# Designing a minibinder for a DUF3846 domain-containing protein

The target is a DUF3846 domain-containing protein.

Target sequence: MAALEYVTLTGRIGALVVDYVDADTHPDEQIVSGFCDIFPRRPAGEILWADVTPRRGLALAPFRTRFDVSLGGELVTIVGGPVEILACNDALPIDELIYDLVFSQVRYDKRDQYIAPFAIRTLDTTGTIDLADPTLERLKPLANLKPLPTK

Starting binder: PSPVEEALAEVRRSDPSIVAREGGRFLVRPVVTVEVLRRDRARVLAAVVEEMRRLLLEELGVNINWDEVDAERLPGDRVRLTIRPPNRLAN

Co-folded model of the target and the binder:
């Protein structure tokens, strides 16, 4: 019997922004901030009818996450919790579930930094995906995605 | 007022809340029921789930990126949507 699966996304800002050649310096961990906006690559307003018991209709939405200075620049939800996203598996009526990741307002080591957008695949994935893992398959992002508006 | 604006007002009026919490698991009250023309369904649902994601994340600390949706066909080419956050207490 299929069940819904999710994965936790992790990733420290310092491992995402640049090469760590300056690791021997004293980066100012008090000056760490930035957003990661997570966009499910699905039509807006789509209902995914999951083949679970009882059958469930699911609606995904993009959402904002952030890097937390008190956790070494680790990726967290806006309220500081673990970032969990729905993973694709046999419970879903789709062959893949891709997420586009867009970074904005990234500050690290007292400077504005750039993290290029990329996408990730979640097919039959459980546990954790580390965004900074050098073996992670980074997919080409959708063009023209913009950061979510600041409220 | 547009159907999107009406649905968003309903989301805000319903003021979602956690009914029970046990160890990091939660049960959240169903938040929104709206009736729309079928042609407006996707646009309204997209707007509602985005607003619910904001409320759930900012006010309740729910960290799952999906909502449960029931959709019921109504006479007059309308659809009744019931949108609720996930229920983790029941798996």
């Amino acid at each position: 019997m299929a069940a819904l699966e999710y994965v936790t996304l992790t990733g420290r800002i310092g491992a995402l922004v640049v090469d760590y050649v300056d690791a021997d310096t004293h980066p100012d961990e008090q000056i760490v901030s930035g957003f990661c906006d997570i966009f499910p690559r699905r039509p807006a307003g789509e209902i995914l009818w999951a083949d679970v018991t009882p059958r469930r209709g699911l609606a995904l939405a993009p959402f904002r996450t952030r890097f937390d200075v008190s956790l070494g620049g680790e990726l967290v939800t806006i309220v500081g919790g673990p970032v969990e996203i729905l993973a694709c598996n046999d419970a879903l009526p789709i062959d893949e579930l891709i997420y586009d990741l867009v970074f904005s307002q990234v500050r690290y080591d007292k400077r504005d930094q750039y993290i290029a957008p990329f996408a990730i695949r979640t097919l039959d994935t459980t546990g954790t995906i580390d965004l900074a893992d050098p073996t992670l398959e980074r997919l080409k992002p959708l063009a023209n995605l913009k950061p979510l508006p600041t409220k | 007022p547009s159907p999107v604006e009406e649905a968003l007002a309903e989301v805000r009026r319903s003021d979602p809340s956690i009914v029970a919490r046990e160890g990091g698991r939660f049960l959240v009250r169903p938040v929104v029921t709206v009736e729309v023309l079928r042609r407006d369904r996707a646009r309204v649902l997209a707007a509602v789930v985005e607003e619910m994601r904001r409320l759930l994340l900012e006010e309740l600390g729910v960290n799952i990126n999906w909502d449960e949706v029931d959709a019921e066909r109504l006479p007059g080419d309308r659809v009744r949507l019931t949108i609720r956050p996930p229920n983790r207490l029941a798996n």

All structures and binding effects here, however plausible, are computed predictions rather than measurements.

## The strand pairing

What comes of changing the binder's proline 1 to methionine and aspartate 67 to phenylalanine? Pro1 has no steady target contact, while Asp67, in strand 4, forms a backbone hydrogen bond with the target's Ala59. Predicted binding is improved, and both mutations carry forward. Phe67 keeps that bond and Met1 makes no lasting contact. Phenylalanine suits strands better than aspartate, which may steady the pairing.

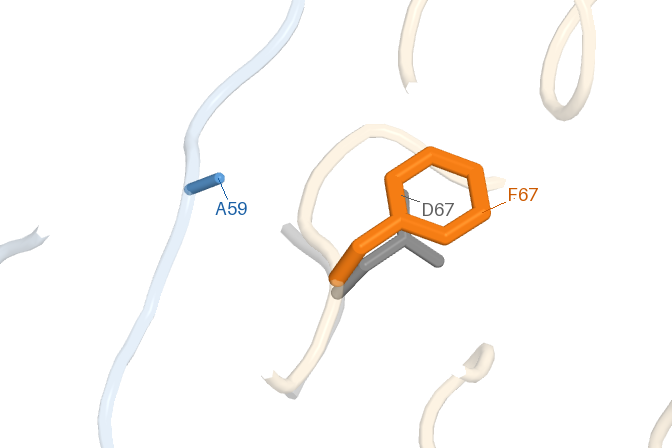
Aspartate 67 to phenylalanine near the target's Ala59, with the old side chain gray, the new one orange and target residues blue. Throughout, dashed lines are the polar contacts of just the one model drawn; the discussion ignores those that don't recur across predictions.

## The face of helix 2

How does the binder take valine 49 to phenylalanine and glutamate 58 to tyrosine? Val49 grazes the target's Ala59, Leu60 and Ala61; Glu58 has no steady partner. The pair scores far below the best design so far. The rings reach the target's Ala61 and Val79, respectively, but the helix loses contacts with its Gly45 and Ile47, suggesting that added bulk displaces it.

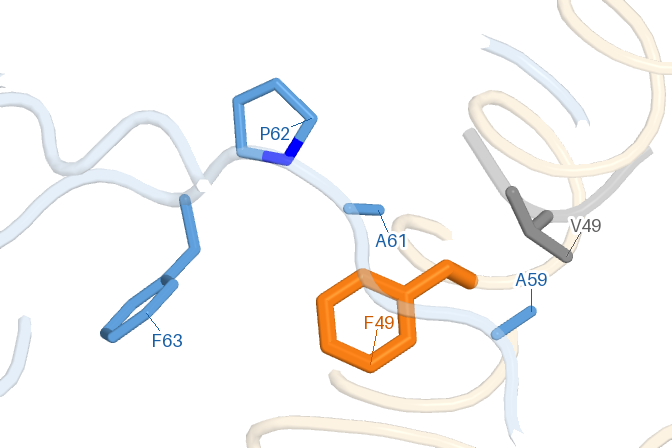
Valine 49 to phenylalanine beside the target's Ala59, Ala61, Pro62 and Phe63.

What about leucine 45 to tyrosine with arginine 54 to isoleucine? Leu45 rests against the target's Gly45, Ile47 and Ala59, while Arg54 holds no contact. Predicted binding is sharply reduced. The binder cannot be placed reliably, so crowding by the tyrosine is only a guess.

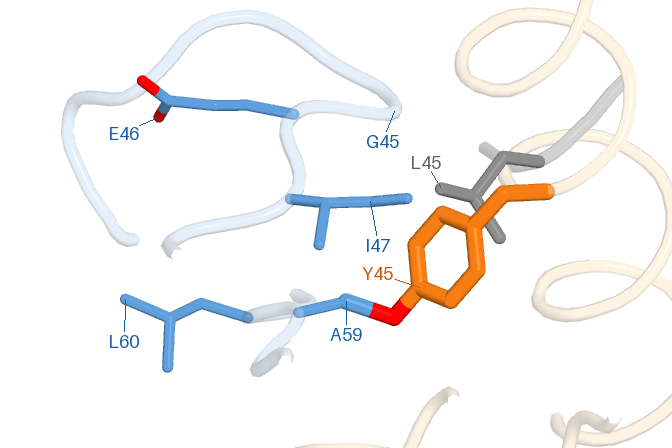
Leucine 45 to tyrosine near the target's Gly45, Ile47 and Ala59.

Suppose leucine 45 goes to proline and alanine 71 to glutamate? Leu45 covers the same patch, and Ala71, in strand 4, lies against the target's Trp49. This round scores far below the best design so far. Pro45 only brushes the target's Ile47, and Glu71 its Trp49. Proline probably distorts the helix, and a charge may suit the aromatic surface poorly.

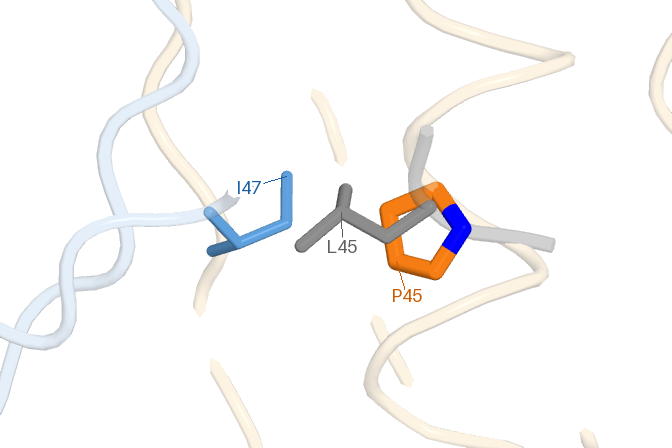
Leucine 45 to proline near the target's Ile47, with the old binder overlaid on the new pose.

And leucine 45 to phenylalanine with arginine 53 to lysine? Leu45 again starts on the target's Gly45, Ile47 and Ala59, and Arg53 leans on its Phe63. Predicted binding is greatly reduced, and no trustworthy pose emerges. Two aromatic replacements at 45 now hint at limited room, although lysine could contribute.

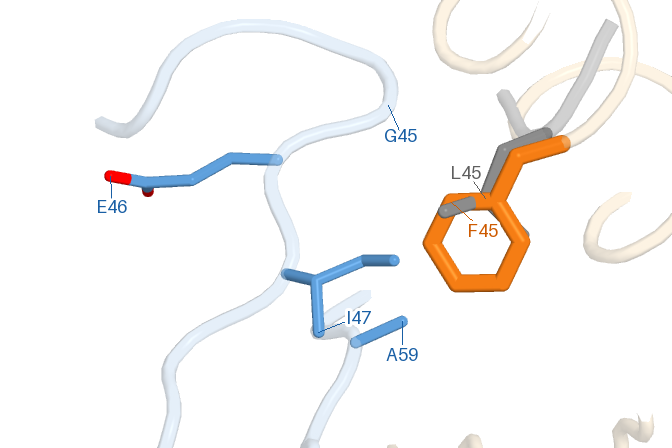
Leucine 45 to phenylalanine beside the target's Gly45, Ile47 and Ala59.

## Strand 4 and the surrounding scaffold

What follows from arginine 41 to leucine and tryptophan 66 to histidine? Arg41 hydrogen-bonds to the target's Gly45 backbone and touches its Ile47; Trp66 sits against its Tyr6 and Leu60. The design scores above the best so far, and both mutations stay. Leu41 makes only glancing contact, but His66 retains the packing and adds a hydrogen bond to the target's Tyr6. A smaller, polar ring plausibly suits that tyrosine, though neither mutation is tested alone.

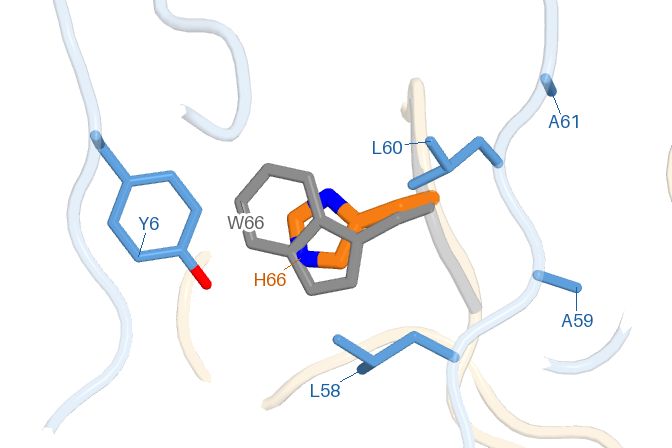
Tryptophan 66 to histidine near the target's Tyr6, Leu58 and Leu60.

Do serine 17 to glutamate and phenylalanine 26 to lysine matter? These residues, in strands 1 and 2, have no steady target contact. Predicted binding is essentially unchanged, so neither mutation is kept. The new charges find no partners either, which probably explains the indifference.

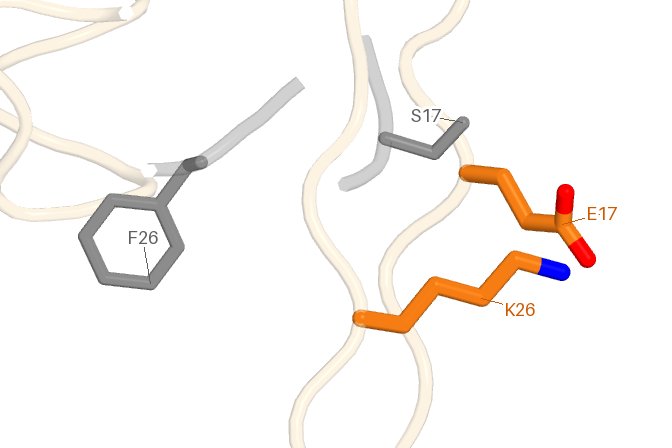
Serine 17 to glutamate and phenylalanine 26 to lysine, with the old binder overlaid on the new pose and no target residue close enough to draw.

## Helix 2 and the following loop

How do leucine 57 to phenylalanine and asparagine 63 to histidine fare? Leu57 meets the target's Ile78, and the loop residue Asn63 meets its Thr77. Predicted binding is reduced. Phe57 touches the target's Ile78 and Lys151, and His63 shifts to its Arg64 and Ile78. The added contacts do not explain the decline; rigid rings may fit awkwardly here.

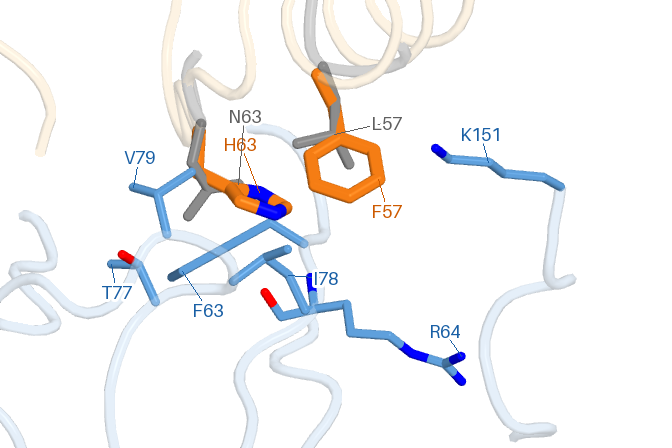
Asparagine 63 to histidine and leucine 57 to phenylalanine near the target's Arg64, Thr77, Ile78 and Lys151.

What happens with arginine 53 to isoleucine and arginine 88 to tyrosine? Arg53 hydrogen-bonds to the target's Pro62 backbone and touches its Phe63. Arg88, in a loop, lies on the target's Tyr6 and forms a salt bridge with its Glu84. The result scores far below the best design so far. Ile53 reaches only the target's Ala61, and Tyr88 holds no contact. Losing both polar links is the likely cost.

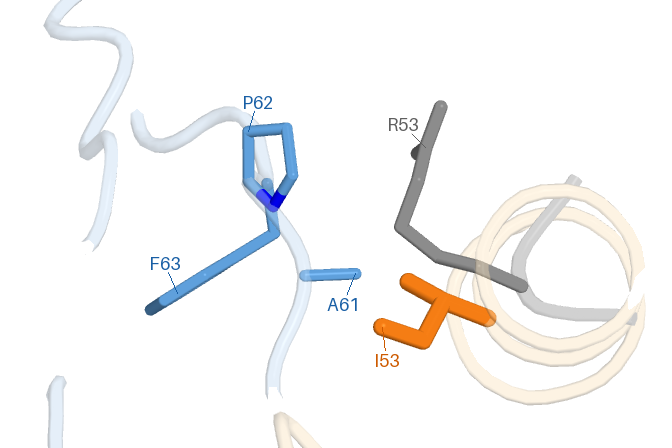
Arginine 53 to isoleucine beside the target's Ala61, Pro62 and Phe63.

What if alanine 46 to leucine accompanies asparagine 63 to histidine? Ala46 nestles against the target's Ala44, and Asn63 against its Thr77. Predicted binding is strongly reduced. His63 touches the target's Phe63 and Thr77, but Leu46 only skims the surface, and binder Asn65 loses its backbone bond to the target's Ala61. Leucine may wedge the surfaces apart, though histidine is also suspect.

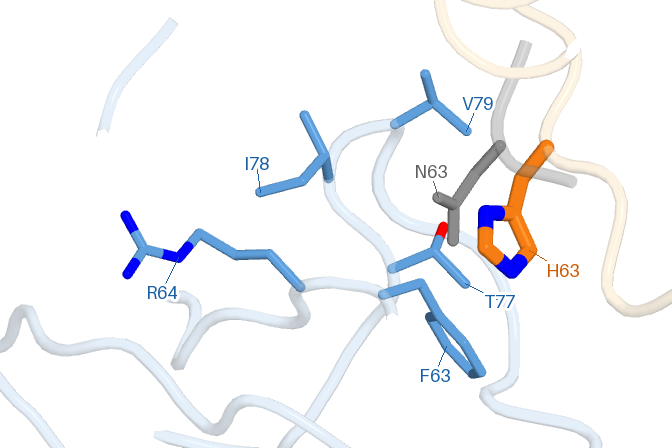
Asparagine 63 to histidine near the target's Phe63, Arg64 and Thr77.

Where do leucine 57 to aspartate, glycine 61 to methionine and asparagine 63 to leucine lead? The originals touch the target's Ile78, Val79 (faintly) and Thr77, respectively. Predicted binding is about unchanged, and the mutations are set aside. Asp57 grazes the target's Leu148 and Lys151, Met61 has no steady partner, and Leu63 covers the target's Thr77 and Val79. New packing may offset hydrogen bonds lost by binder Arg53 and Asn65.

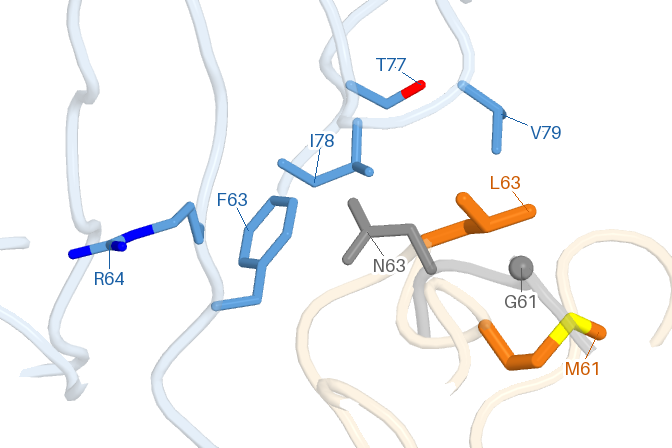
Asparagine 63 to leucine and glycine 61 to methionine near the target's Thr77, Ile78 and Val79.

How does leucine 45 to phenylalanine do alongside arginine 53 to proline? Leu45 contacts the target's Gly45, Ile47 and Ala59; Arg53 engages its Pro62 and Phe63. This pair scores far below the best design so far. Phe45 keeps leucine's partners, while Pro53 merely brushes the target's Ala61. Proline may disrupt the helix, but phenylalanine features in an earlier decline too.

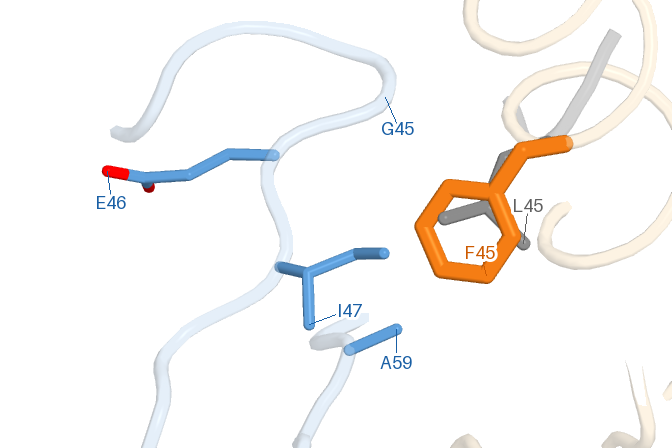
Leucine 45 to phenylalanine near the target's Gly45, Glu46, Ile47 and Ala59.

## The outer sheet and the interface edges

What is the effect of arginine 21 to glutamate, proline 30 to glutamine and leucine 37 to serine? These residues, in strand 1, a loop and strand 3, have no steady target contact. Predicted binding is improved, and all three mutations carry forward. The replacements make no lasting contact either, but binder Phe26 now meets the target's Val79, and binder Asn91 its Glu84. The effect seems indirect, perhaps a resettling of the fold.

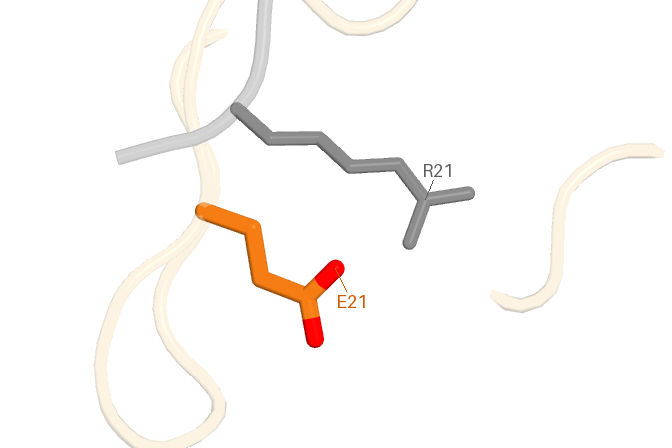
Arginine 21 to glutamate, with no target residue close enough to draw.

What results from leucine 45 to threonine with alanine 71 to leucine? Leu45 now touches the target's Gly45 and Ile47, and Ala71 its Trp49. The design scores level with the best so far and is not adopted. Thr45 contacts only the target's Gly45, while Leu71 spans its Ile47 and Trp49, possibly filling the space that threonine leaves.

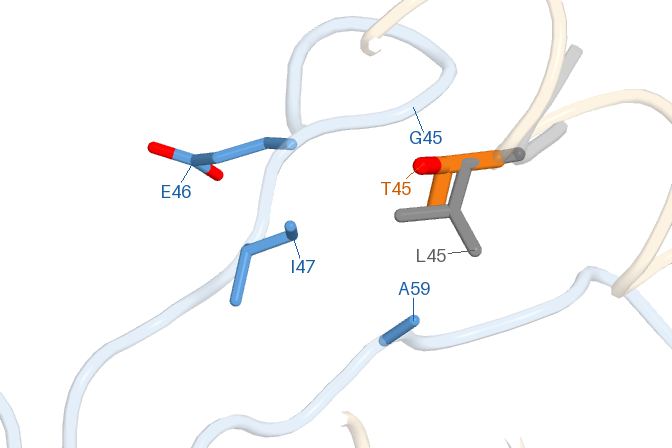
Leucine 45 to threonine beside the target's Gly45, Ile47 and Ala59.

Do aspartate 70 to serine and asparagine 91 to aspartate make a difference? Asp70 grazes the target's Trp49; terminal Asn91 hydrogen-bonds to its Pro82 backbone and touches its Glu84. Predicted binding is effectively unchanged, and neither mutation stays. Ser70 remains marginal, and Asp91 bonds to the target's Gly81 backbone instead, apparently an even trade.

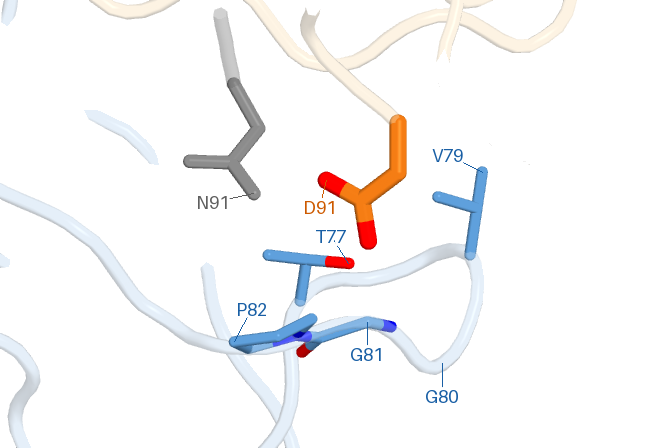
Asparagine 91 to aspartate near the target's Gly81 and Pro82, with the old binder overlaid on the new pose.

What about arginine 25 to lysine with valine 49 to tyrosine? Arg25, in strand 2, touches the target's Pro82 and forms a salt bridge with its Glu84; Val49 skims its Ala59 and Ala61. Predicted binding is steeply reduced. Lys25 preserves the salt bridge but leaves the proline, and Tyr49 presses on the target's Ala59, Leu60 and Ala61. As with phenylalanine at 49, the ring may be too bulky.

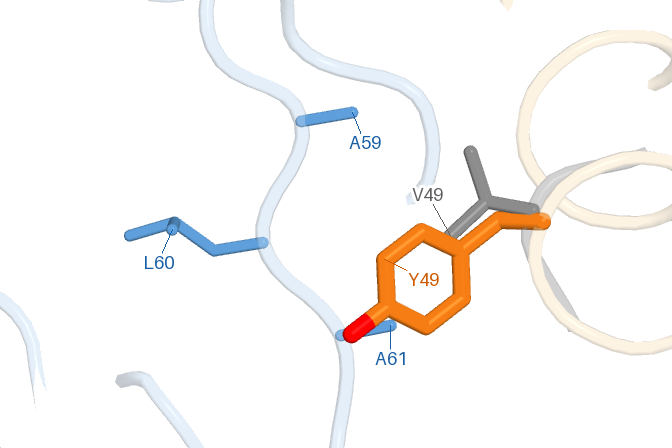
Valine 49 to tyrosine beside the target's Ala59, Leu60 and Ala61.

## What this target wants

The best design overall combines the mutations from rounds 1, 6 and 13. It scores far above the start, and its interface is predicted with confidence.

Final binder: MSPVEEALAEVRRSDPSIVAEEGGRFLVRQVVTVEVSRRDLARVLAAVVEEMRRLLLEELGVNINHFEVDAERLPGDRVRLTIRPPNRLAN

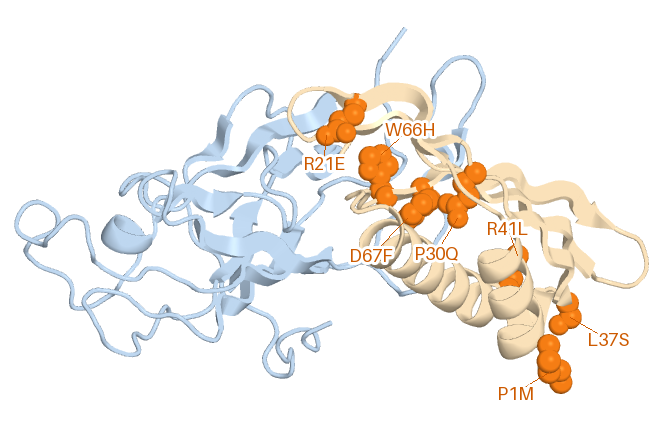
The whole final complex, with the target pale blue, the binder pale orange and side chains that differ from the start as orange spheres.

The predictions favor a binder strand paired with the target's edge, where Phe67 and Val69 make backbone bonds to the target's Ala59 and Gly57. Along that strand, they favor a polar ring at 66 beside the target's Tyr6, an acid at 68 facing its Arg56, and a nonpolar residue at 71 on its Trp49. Binder Arg25 and Arg88 supply positive charge for the target's Glu84.

On helix 2, the predictions favor compact side chains: alanine at 42 and 46, leucine at 45 and valine at 49. Arg53 also looks worth keeping. They disfavor aromatic rings at 45 and 49, proline within the helix and histidine at 63, although every mutation was tested in combination, so individual effects remain inferences.